# Designing a minibinder for the kinase RsbW

An arginine projects from a helix of the target, the serine-protein kinase RsbW, offering a binder both a charged tip to pair with and a long stem to lean against.

The target sequence is: MVDLETVTVRNDLEDLPAVYTVLERFCTGAGLSDAVRRTLCLVVEELFANTVAYGYPDGGKDQIAVTAALGPTHVKLVLSDRARPFDNSGMPSGPPEADTVEDMGIGGLGLYLVHQLADDVATQRIGNVNHTTVLVPRAKD

The starting design, a minibinder of 71 residues, is: MREEIRRYAKRVLKRFIREEGLEGEKEELLKKFDDDWRDFGKIAVKIYESYSSDEKFEKFLAWIFLRIVRH

Co-folded model of the target and the binder:
Amino acid sequence: MVDLETVTVRNDLEDLPAVYTVLERFCTGAGLSDAVRRTLCLVVEELFANTVAYGYPDGGKDQIAVTAALGPTHVKLVLSDRARPFDNSGMPSGPPEADTVEDMGIGGLGLYLVHQLADDVATQRIGNVNHTTVLVPRAKD
Amino acid sequence: MREEIRRYAKRVLKRFIREEGLEGEKEELLKKFDDDWRDFGKIAVKIYESYSSDEKFEKFLAWIFLRIVRH
């Protein structure tokens, strides 16, 4: 049984497949369903993409750590980075609307989905490191 | 309402599969849709009720389907 996995990658979307590989291994080892695995990958994709797109306005290099930890009722995901301070824990008031598919991500729809799929989303900044924690239910009905 | 929106979204997925040339993945994508609908259905209903038109809802669905294809 796998209770915890961590992967550290560059702040680069090309590194996302490495993150997905670790999450897949974690889910297989923990006996989690494919639906839960897809949810975890989607949540990480949206948070990671948001950090890469908006967290480094000067084009800075960084390492982003993604941790998945198995709890009794939830999987705990933690993204840790040195991006500029921002808070992903704000609950969007409603789903953003855009005129084109290309504009959906710009309007914050990805973060809206993260909040809808998770039971909790919280960001804490400790020193110069942001830690975004997401609790995803491990059982799907 | 939720079942009606599910059927509508599934029709949109079938159209998306044809338009994007994904027929070779059709059975897999339909299974992913069915498996994920228990959680996604609540979100889809909220989006459908919030958006100003069926056309914008279908653009949301296309955005989601592109992400589901990756996983």

All structures and outcomes here are computed, and none is measured. Each variant is made from, and compared with, the best design so far, called the parent. Replacements are always in the binder.

## 1. H71Q

What does H71Q do at the binder's last residue?

Computed binding goes down sharply. In the parent, His71 rests against target Tyr20, Arg38 and Cys41 and hydrogen-bonds to target Glu45. Glutamine can also form hydrogen bonds but may fill this space less well than a ring. The variant cannot be placed reliably, so that remains an inference.

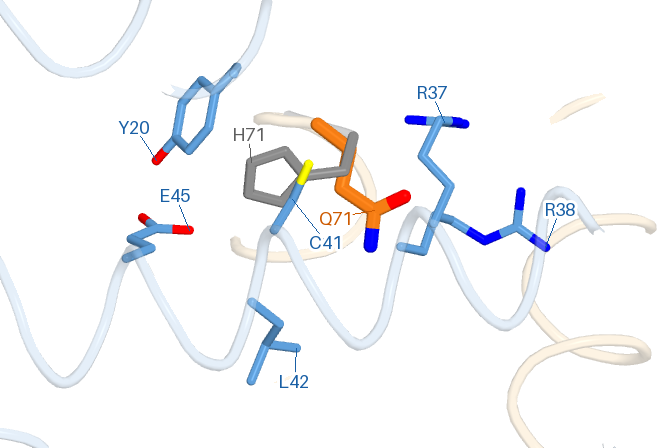
H71Q is laid onto the parent's pose, with the old side chain gray, the new one orange and target residues including Tyr20, Arg38 and Cys41 blue. Dashes in these pictures mark polar contacts in a single prediction; the text goes by what most predictions agree on, which may be fewer bonds.

## 2. K46H

How does K46H, in the binder's second helix, fare?

The modelled interaction gets weaker. Binder Lys46 donates a hydrogen bond to target Gln116, which the shorter histidine may not reach, although no dependable structure is available to show it.

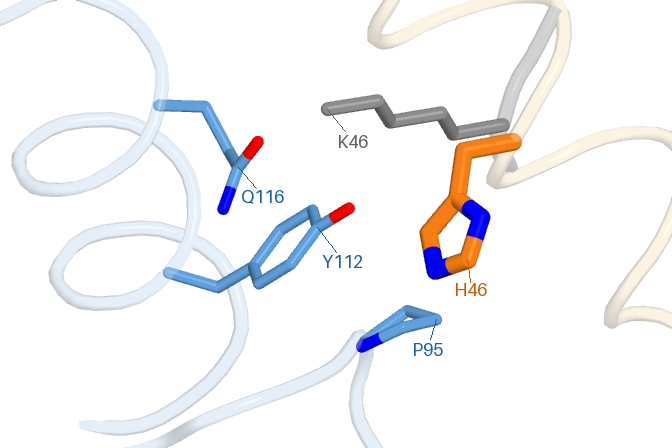
K46H is shown with target Pro95, Tyr112 and Gln116.

## 3. K32Y+D39M+W63I

What follows from K32Y+D39M+W63I, spread across the second and third helices?

The combination is predicted to be harmful. In the parent, Lys32 touches target Arg38, Asp39 forms a salt bridge with target Lys140, and Trp63 covers a hydrophobic target patch including Met104, Leu109 and Leu113. The variant's placement is uncertain, and no single replacement can be blamed.

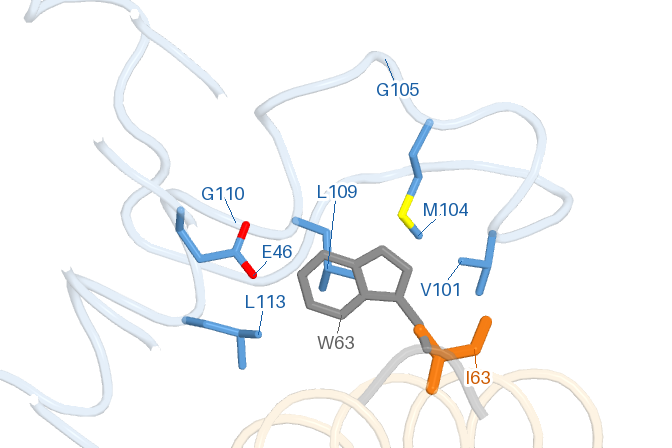
W63I is shown with target Val101, Met104, Leu109 and Leu113.

## 4. R70Y

What happens with R70Y, at the end of the third helix?

Computed binding goes down. Binder Arg70 forms a salt bridge with target Glu45, which neutral tyrosine cannot do. Losing the charge is a plausible cause, but the new contacts are unknown.

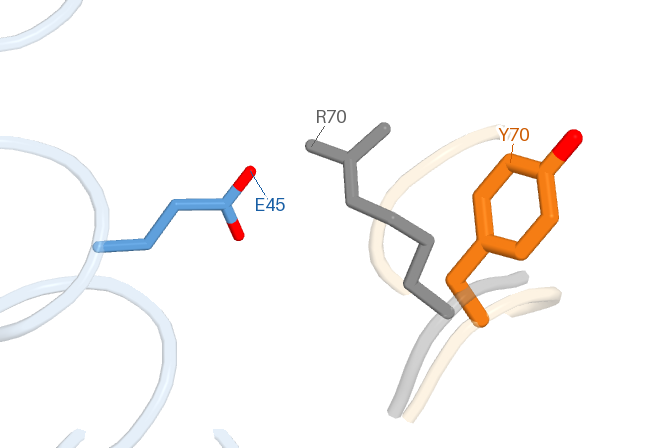
R70Y is shown with target Glu45.

## 5. K32N+I43A+H71L

How does K32N+I43A+H71L, altering the second helix and the chain's end, compare with the parent?

It is predicted to be helpful and becomes the new parent. Binder Asn32 keeps the lysine's contact with target Arg38 and adds a hydrogen bond. Binder Ala43 still touches target Gln116 but loses isoleucine's reach to Leu113 and Leu117.

Binder Leu71 gives up the hydrogen bond to target Glu45 while adding Leu42 to its target neighbours Tyr20, Arg38 and Cys41, a setting that suits a nonpolar side chain. Elsewhere, binder Asp39 gains a hydrogen bond to target Thr39. This variant alone cannot divide the credit.

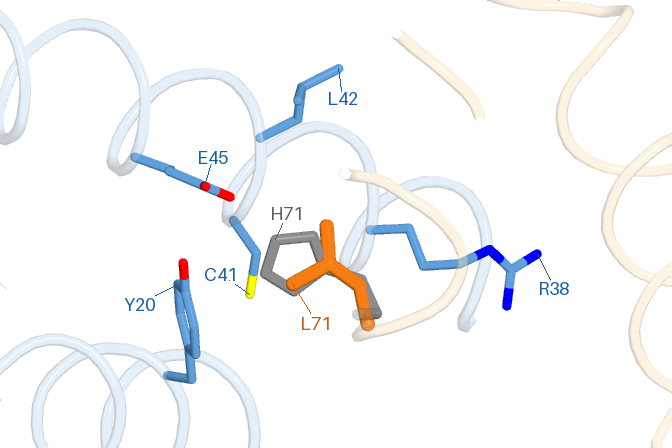
H71L is shown with target Tyr20, Arg38, Cys41, Leu42 and Glu45.

## 6. D35E

What is the effect of D35E, in the second helix?

The modelled interaction gets stronger, and the replacement is carried forward. Binder Asp35 only grazes target Ala35 and Arg38, whereas glutamate forms a salt bridge with that arginine. Its extra methylene probably brings the charge within reach. The gain comes even though binder Arg70 loses its bridge to target Glu45.

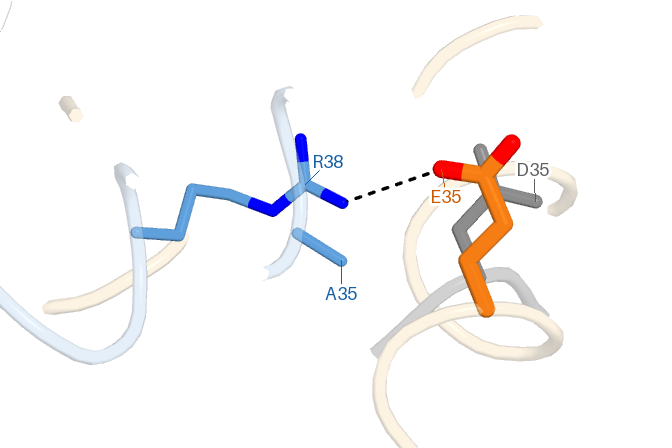
D35E is shown with target Ala35 and Arg38.

## 7. W63I

What does W63I do on its own in the third helix?

Computed binding falls steeply. Binder Trp63 spreads over target Glu46, Val101, Met104, Gly105, Leu109, Gly110 and Leu113. The variant has no trustworthy pose, but isoleucine is also hydrophobic, which suggests that this patch needs the breadth of the indole ring.

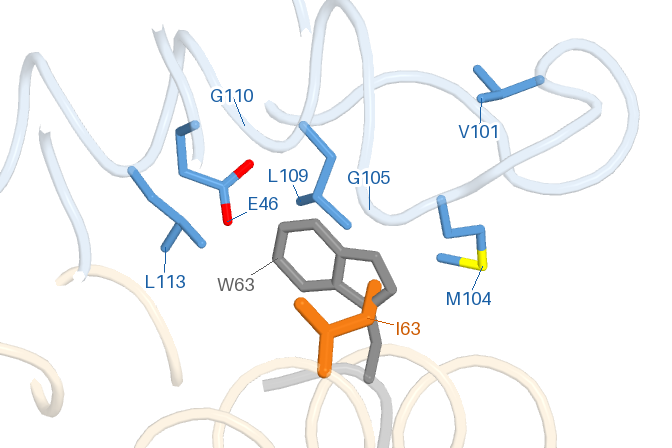
W63I is shown with target residues including Met104, Gly105, Leu109 and Leu113.

## 8. A43K+S52Y+I68W

What comes of A43K+S52Y+I68W, in the second helix, the following loop and the third helix?

The set is predicted to be very harmful. In the parent, Ala43 meets target Gln116, Ser52 hydrogen-bonds to target Glu97, and Ile68 brushes target Arg38. Every replacement adds bulk, so crowding is possible, but the variant cannot be positioned with confidence and the effects cannot be separated.

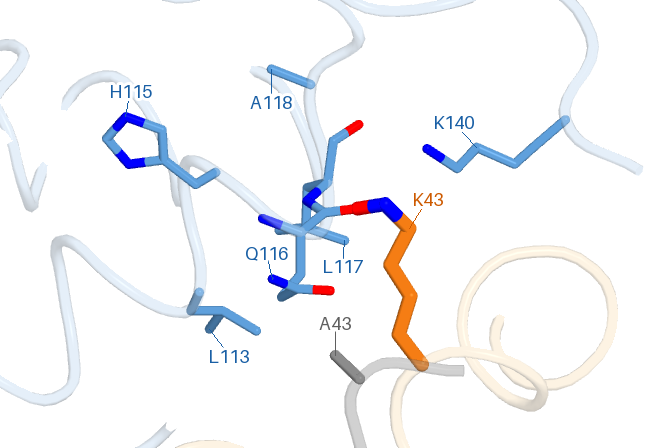
A43K is shown with target residues including Leu113, Gln116 and Leu117.

## 9. I47P

How does the design respond to I47P, in the second helix?

The modelled interaction gets much weaker. Proline still touches target Pro95 and Tyr112, as isoleucine does, but surrounding contacts rearrange. Despite some gains, binder Lys46 loses its hydrogen bond to target Gln116, and binder Ser50 leaves target Pro95. Proline lacks a backbone amide hydrogen and probably distorts the helix.

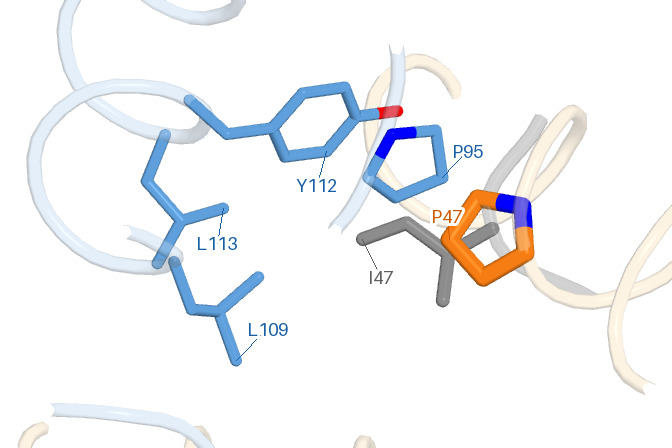
I47P is shown with target Pro95, Leu109, Tyr112 and Leu113.

## 10. L71A

What does L71A do at the chain's end?

Computed binding drops a long way. Binder Ala71 keeps the backbone hydrogen bond to target Arg37 but loses leucine's contacts with target Tyr20, Arg38 and Cys41. A methyl group seems too small for this niche, and a restored salt bridge between binder Asp39 and target Lys140 does not compensate.

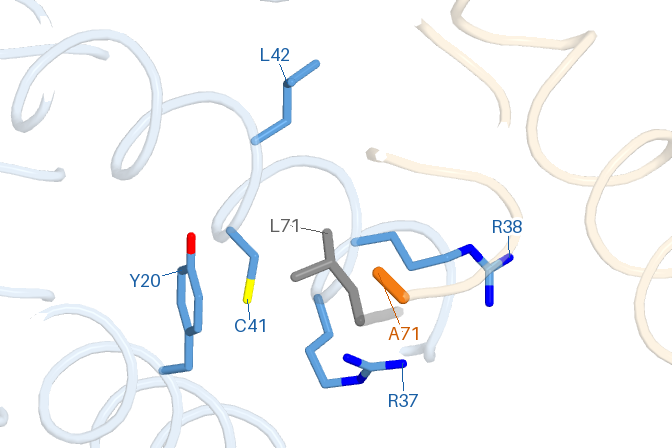
L71A is shown with target Tyr20, Arg37, Arg38, Cys41 and Leu42.

## 11. N32K+D36E+Y51F

How does N32K+D36E+Y51F, in the second helix and the following loop, turn out?

Together these are predicted to be very harmful. The parent's Asn32 and Asp36 engage target Arg38 by hydrogen bond and salt bridge, and its Tyr51 hydrogen-bonds to the backbone of target Pro96. Lysine puts a like charge near the arginine, glutamate lengthens the acid, and phenylalanine lacks the hydroxyl. Any could matter, and the variant's pose is unresolved.

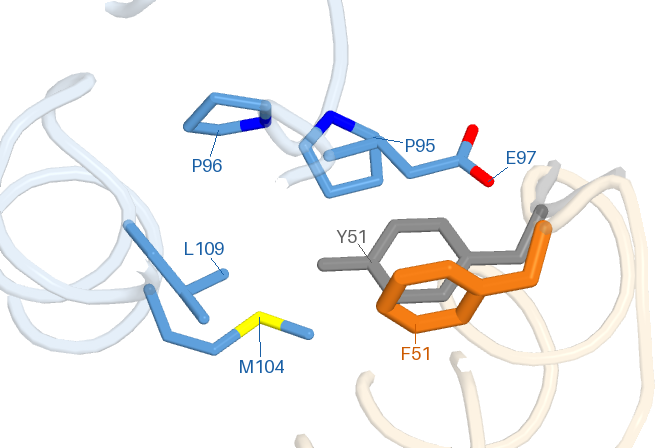
Y51F is laid onto the parent's pose, with target residues including Pro95, Pro96 and Glu97.

## 12. S50V

What results from S50V, at the end of the second helix?

The modelled interaction weakens greatly. Valine touches target Pro95 just as serine does, but binder Tyr51 no longer lies against target Pro96 and Glu97, and binder Ser52 loses its backbone hydrogen bond to that glutamate. The branched side chain may displace the binder's adjoining loop.

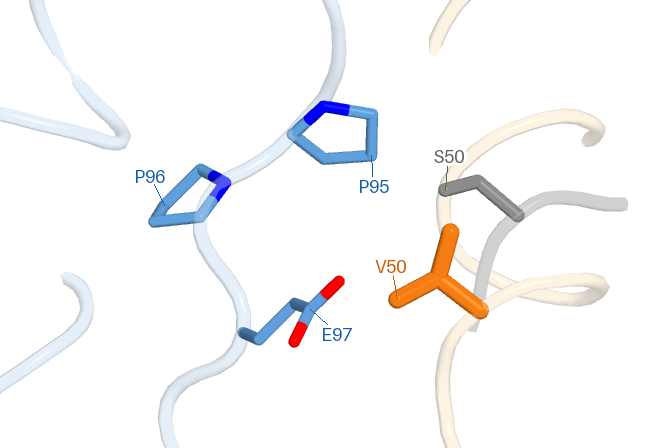
S50V is shown with target Pro95, Pro96 and Glu97.

## 13. L71H

What happens when L71H restores the original last residue?

Computed binding goes down sharply, which supports leucine's own value in this parent. Histidine keeps the contacts with target Tyr20, Arg37, Arg38 and Cys41, so the local contacts do not explain the drop. Farther off, binder Tyr51 parts from target Pro95, and binder Lys59 sits less closely against target Asp99 and Thr100.

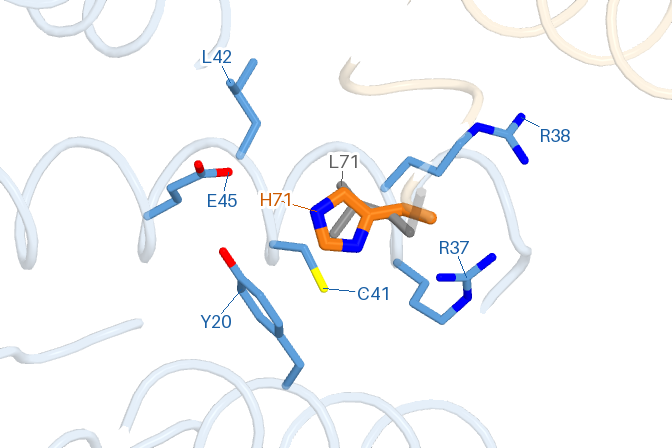
L71H is shown with target residues including Tyr20, Arg38, Cys41 and Glu45.

## 14. D39R

What does the charge reversal D39R do in the second helix?

It is predicted to be helpful, and this variant becomes the parent. Binder Asp39 only skims target Thr39 and Leu117. Arginine lies along target Thr39 and Lys140 and hydrogen-bonds to the backbone of target Pro137 and Arg138. Its length and donor groups probably suit this loop's carbonyls, outweighing some contacts lost by binder Lys59 and Trp63.

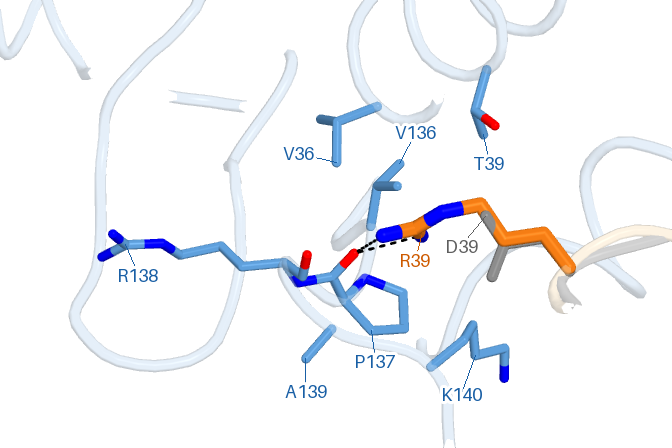
D39R is shown with target residues including Thr39, Pro137, Arg138 and Lys140.

## 15. F60M

How does F60M, in the third helix, perform?

The modelled interaction becomes far weaker. Binder Phe60 contacts target Met104, Leu109 and Leu113, while methionine misses Leu113, which binder Ile64 now touches. Binder Tyr51 and Ser52 also lose contacts around target Glu97. The rigid ring may both fill the hydrophobic patch and help position the binder's loop.

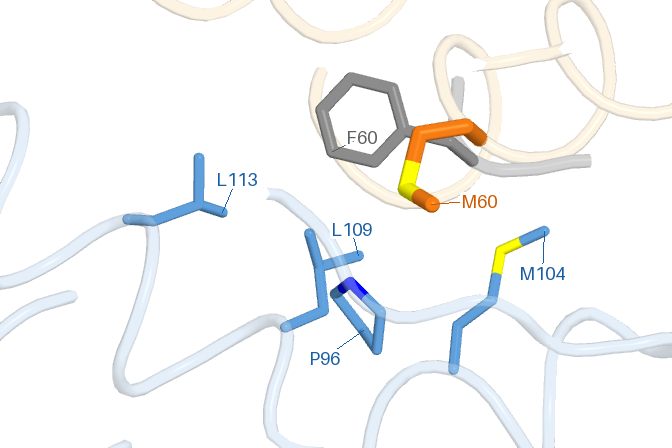
F60M is shown with target Pro96, Met104, Leu109 and Leu113.

## 16. L71Q

What is the outcome of L71Q at the binder's tip?

Computed binding goes down. Glutamine retains contact with target Arg38 and the backbone hydrogen bond to target Arg37, but loses target Tyr20 and Cys41. A polar amide probably suits those nonpolar surfaces less well than leucine does.

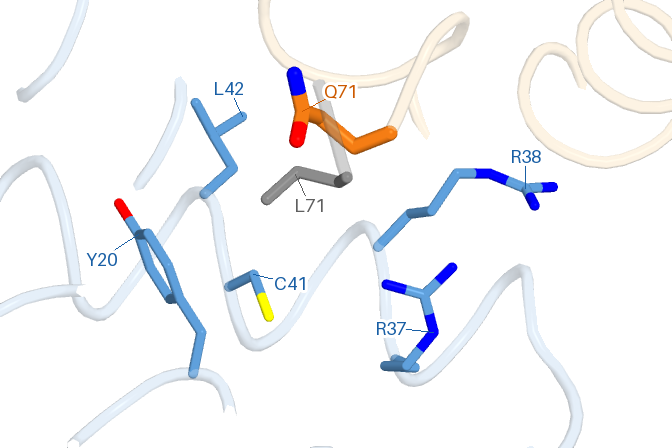
L71Q is shown with target Tyr20, Arg37, Arg38, Cys41 and Leu42.

## 17. E35Q+I68V+L71P

What does E35Q+I68V+L71P do, spanning both interface helices and the chain's end?

The combination is predicted to be very harmful. Binder Gln35 trades the salt bridge with target Arg38 for a hydrogen bond, and Pro71 holds none of leucine's contacts steadily. Binder Val68 gains contact with target Leu42 and a backbone hydrogen bond to target Arg38. The lost charge and vacated niche are likely causes, though neither is isolated.

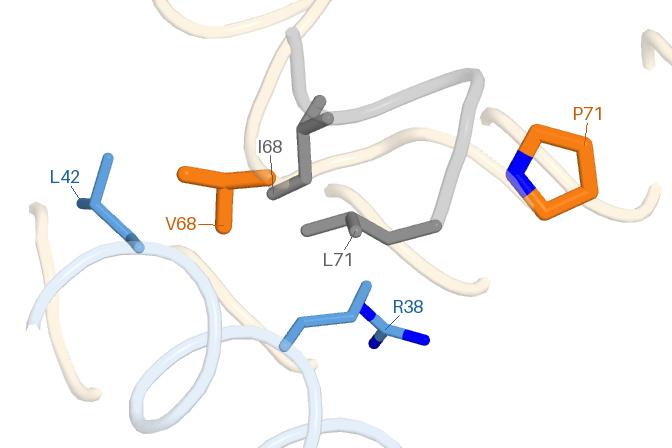
L71P and I68V are shown with target Arg38 and Leu42, with the parent laid onto the new pose.

## 18. K59D

What does the charge reversal K59D do in the third helix?

Computed binding falls heavily. Binder Lys59 hydrogen-bonds to the backbone of target Asp99 and touches target Thr100 and Val101, whereas aspartate keeps only Val101. Binder Tyr51 also lets go of target Pro96 and Glu97. Aspartate's side chain cannot donate the hydrogen bond and is probably repelled by this acidic loop.

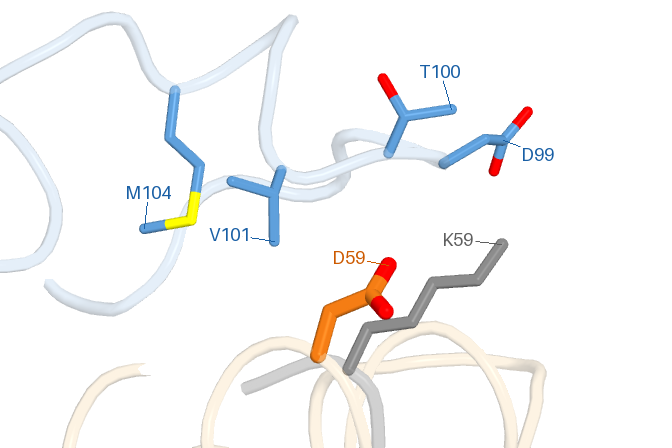
K59D is shown with target Asp99, Thr100, Val101 and Met104.

## The best design

The best design is variant 14, which carries K32N+D35E+D39R+I43A+H71L. Its modelled interaction is far stronger than that of the starting design, and its interface is predicted with confidence.

Its sequence is: MREEIRRYAKRVLKRFIREEGLEGEKEELLKNFDEDWRRFGKAAVKIYESYSSDEKFEKFLAWIFLRIVRL

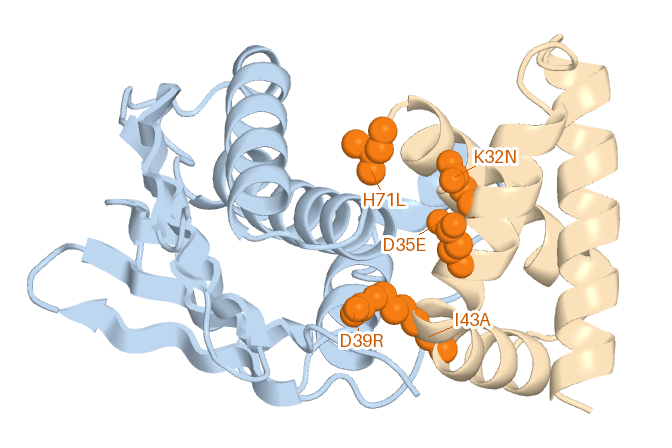
The whole final complex is shown with the target pale blue, the binder pale orange and side chains that differ from the start as orange spheres.

## What this target wants from a binder

Around target Arg38, the predictions favor acids and hydrogen-bond acceptors: binder Asn32, Glu35 and Asp36, with the longer acid preferred at position 35. Beside them, the niche at target Tyr20 and Cys41 favors leucine at binder position 71 over alanine, histidine or glutamine. At binder position 39, a long donor, arginine, is favored for the backbone of target Pro137 and Arg138. Binder Asn32 and Ala43 arrive only as part of a group, so their individual value is unknown.

On the hydrophobic patch of target Met104, Leu109 and Leu113, the predictions favor broad aromatic rings, binder Phe60 and Trp63. Along the target loop from Pro95 to Thr100, they favor a small binder Ser50 and a positive Lys59, with binder Tyr51 and Ser52 left seated against the loop. They also favor keeping binder Lys46 opposite target Gln116 and, at least in the starting design, binder Arg70 opposite target Glu45.

The predictions argue against removing the aromatic rings at binder positions 60 and 63, putting proline at 47 or valine at 50, placing an acid at 59, and making position 71 small or polar.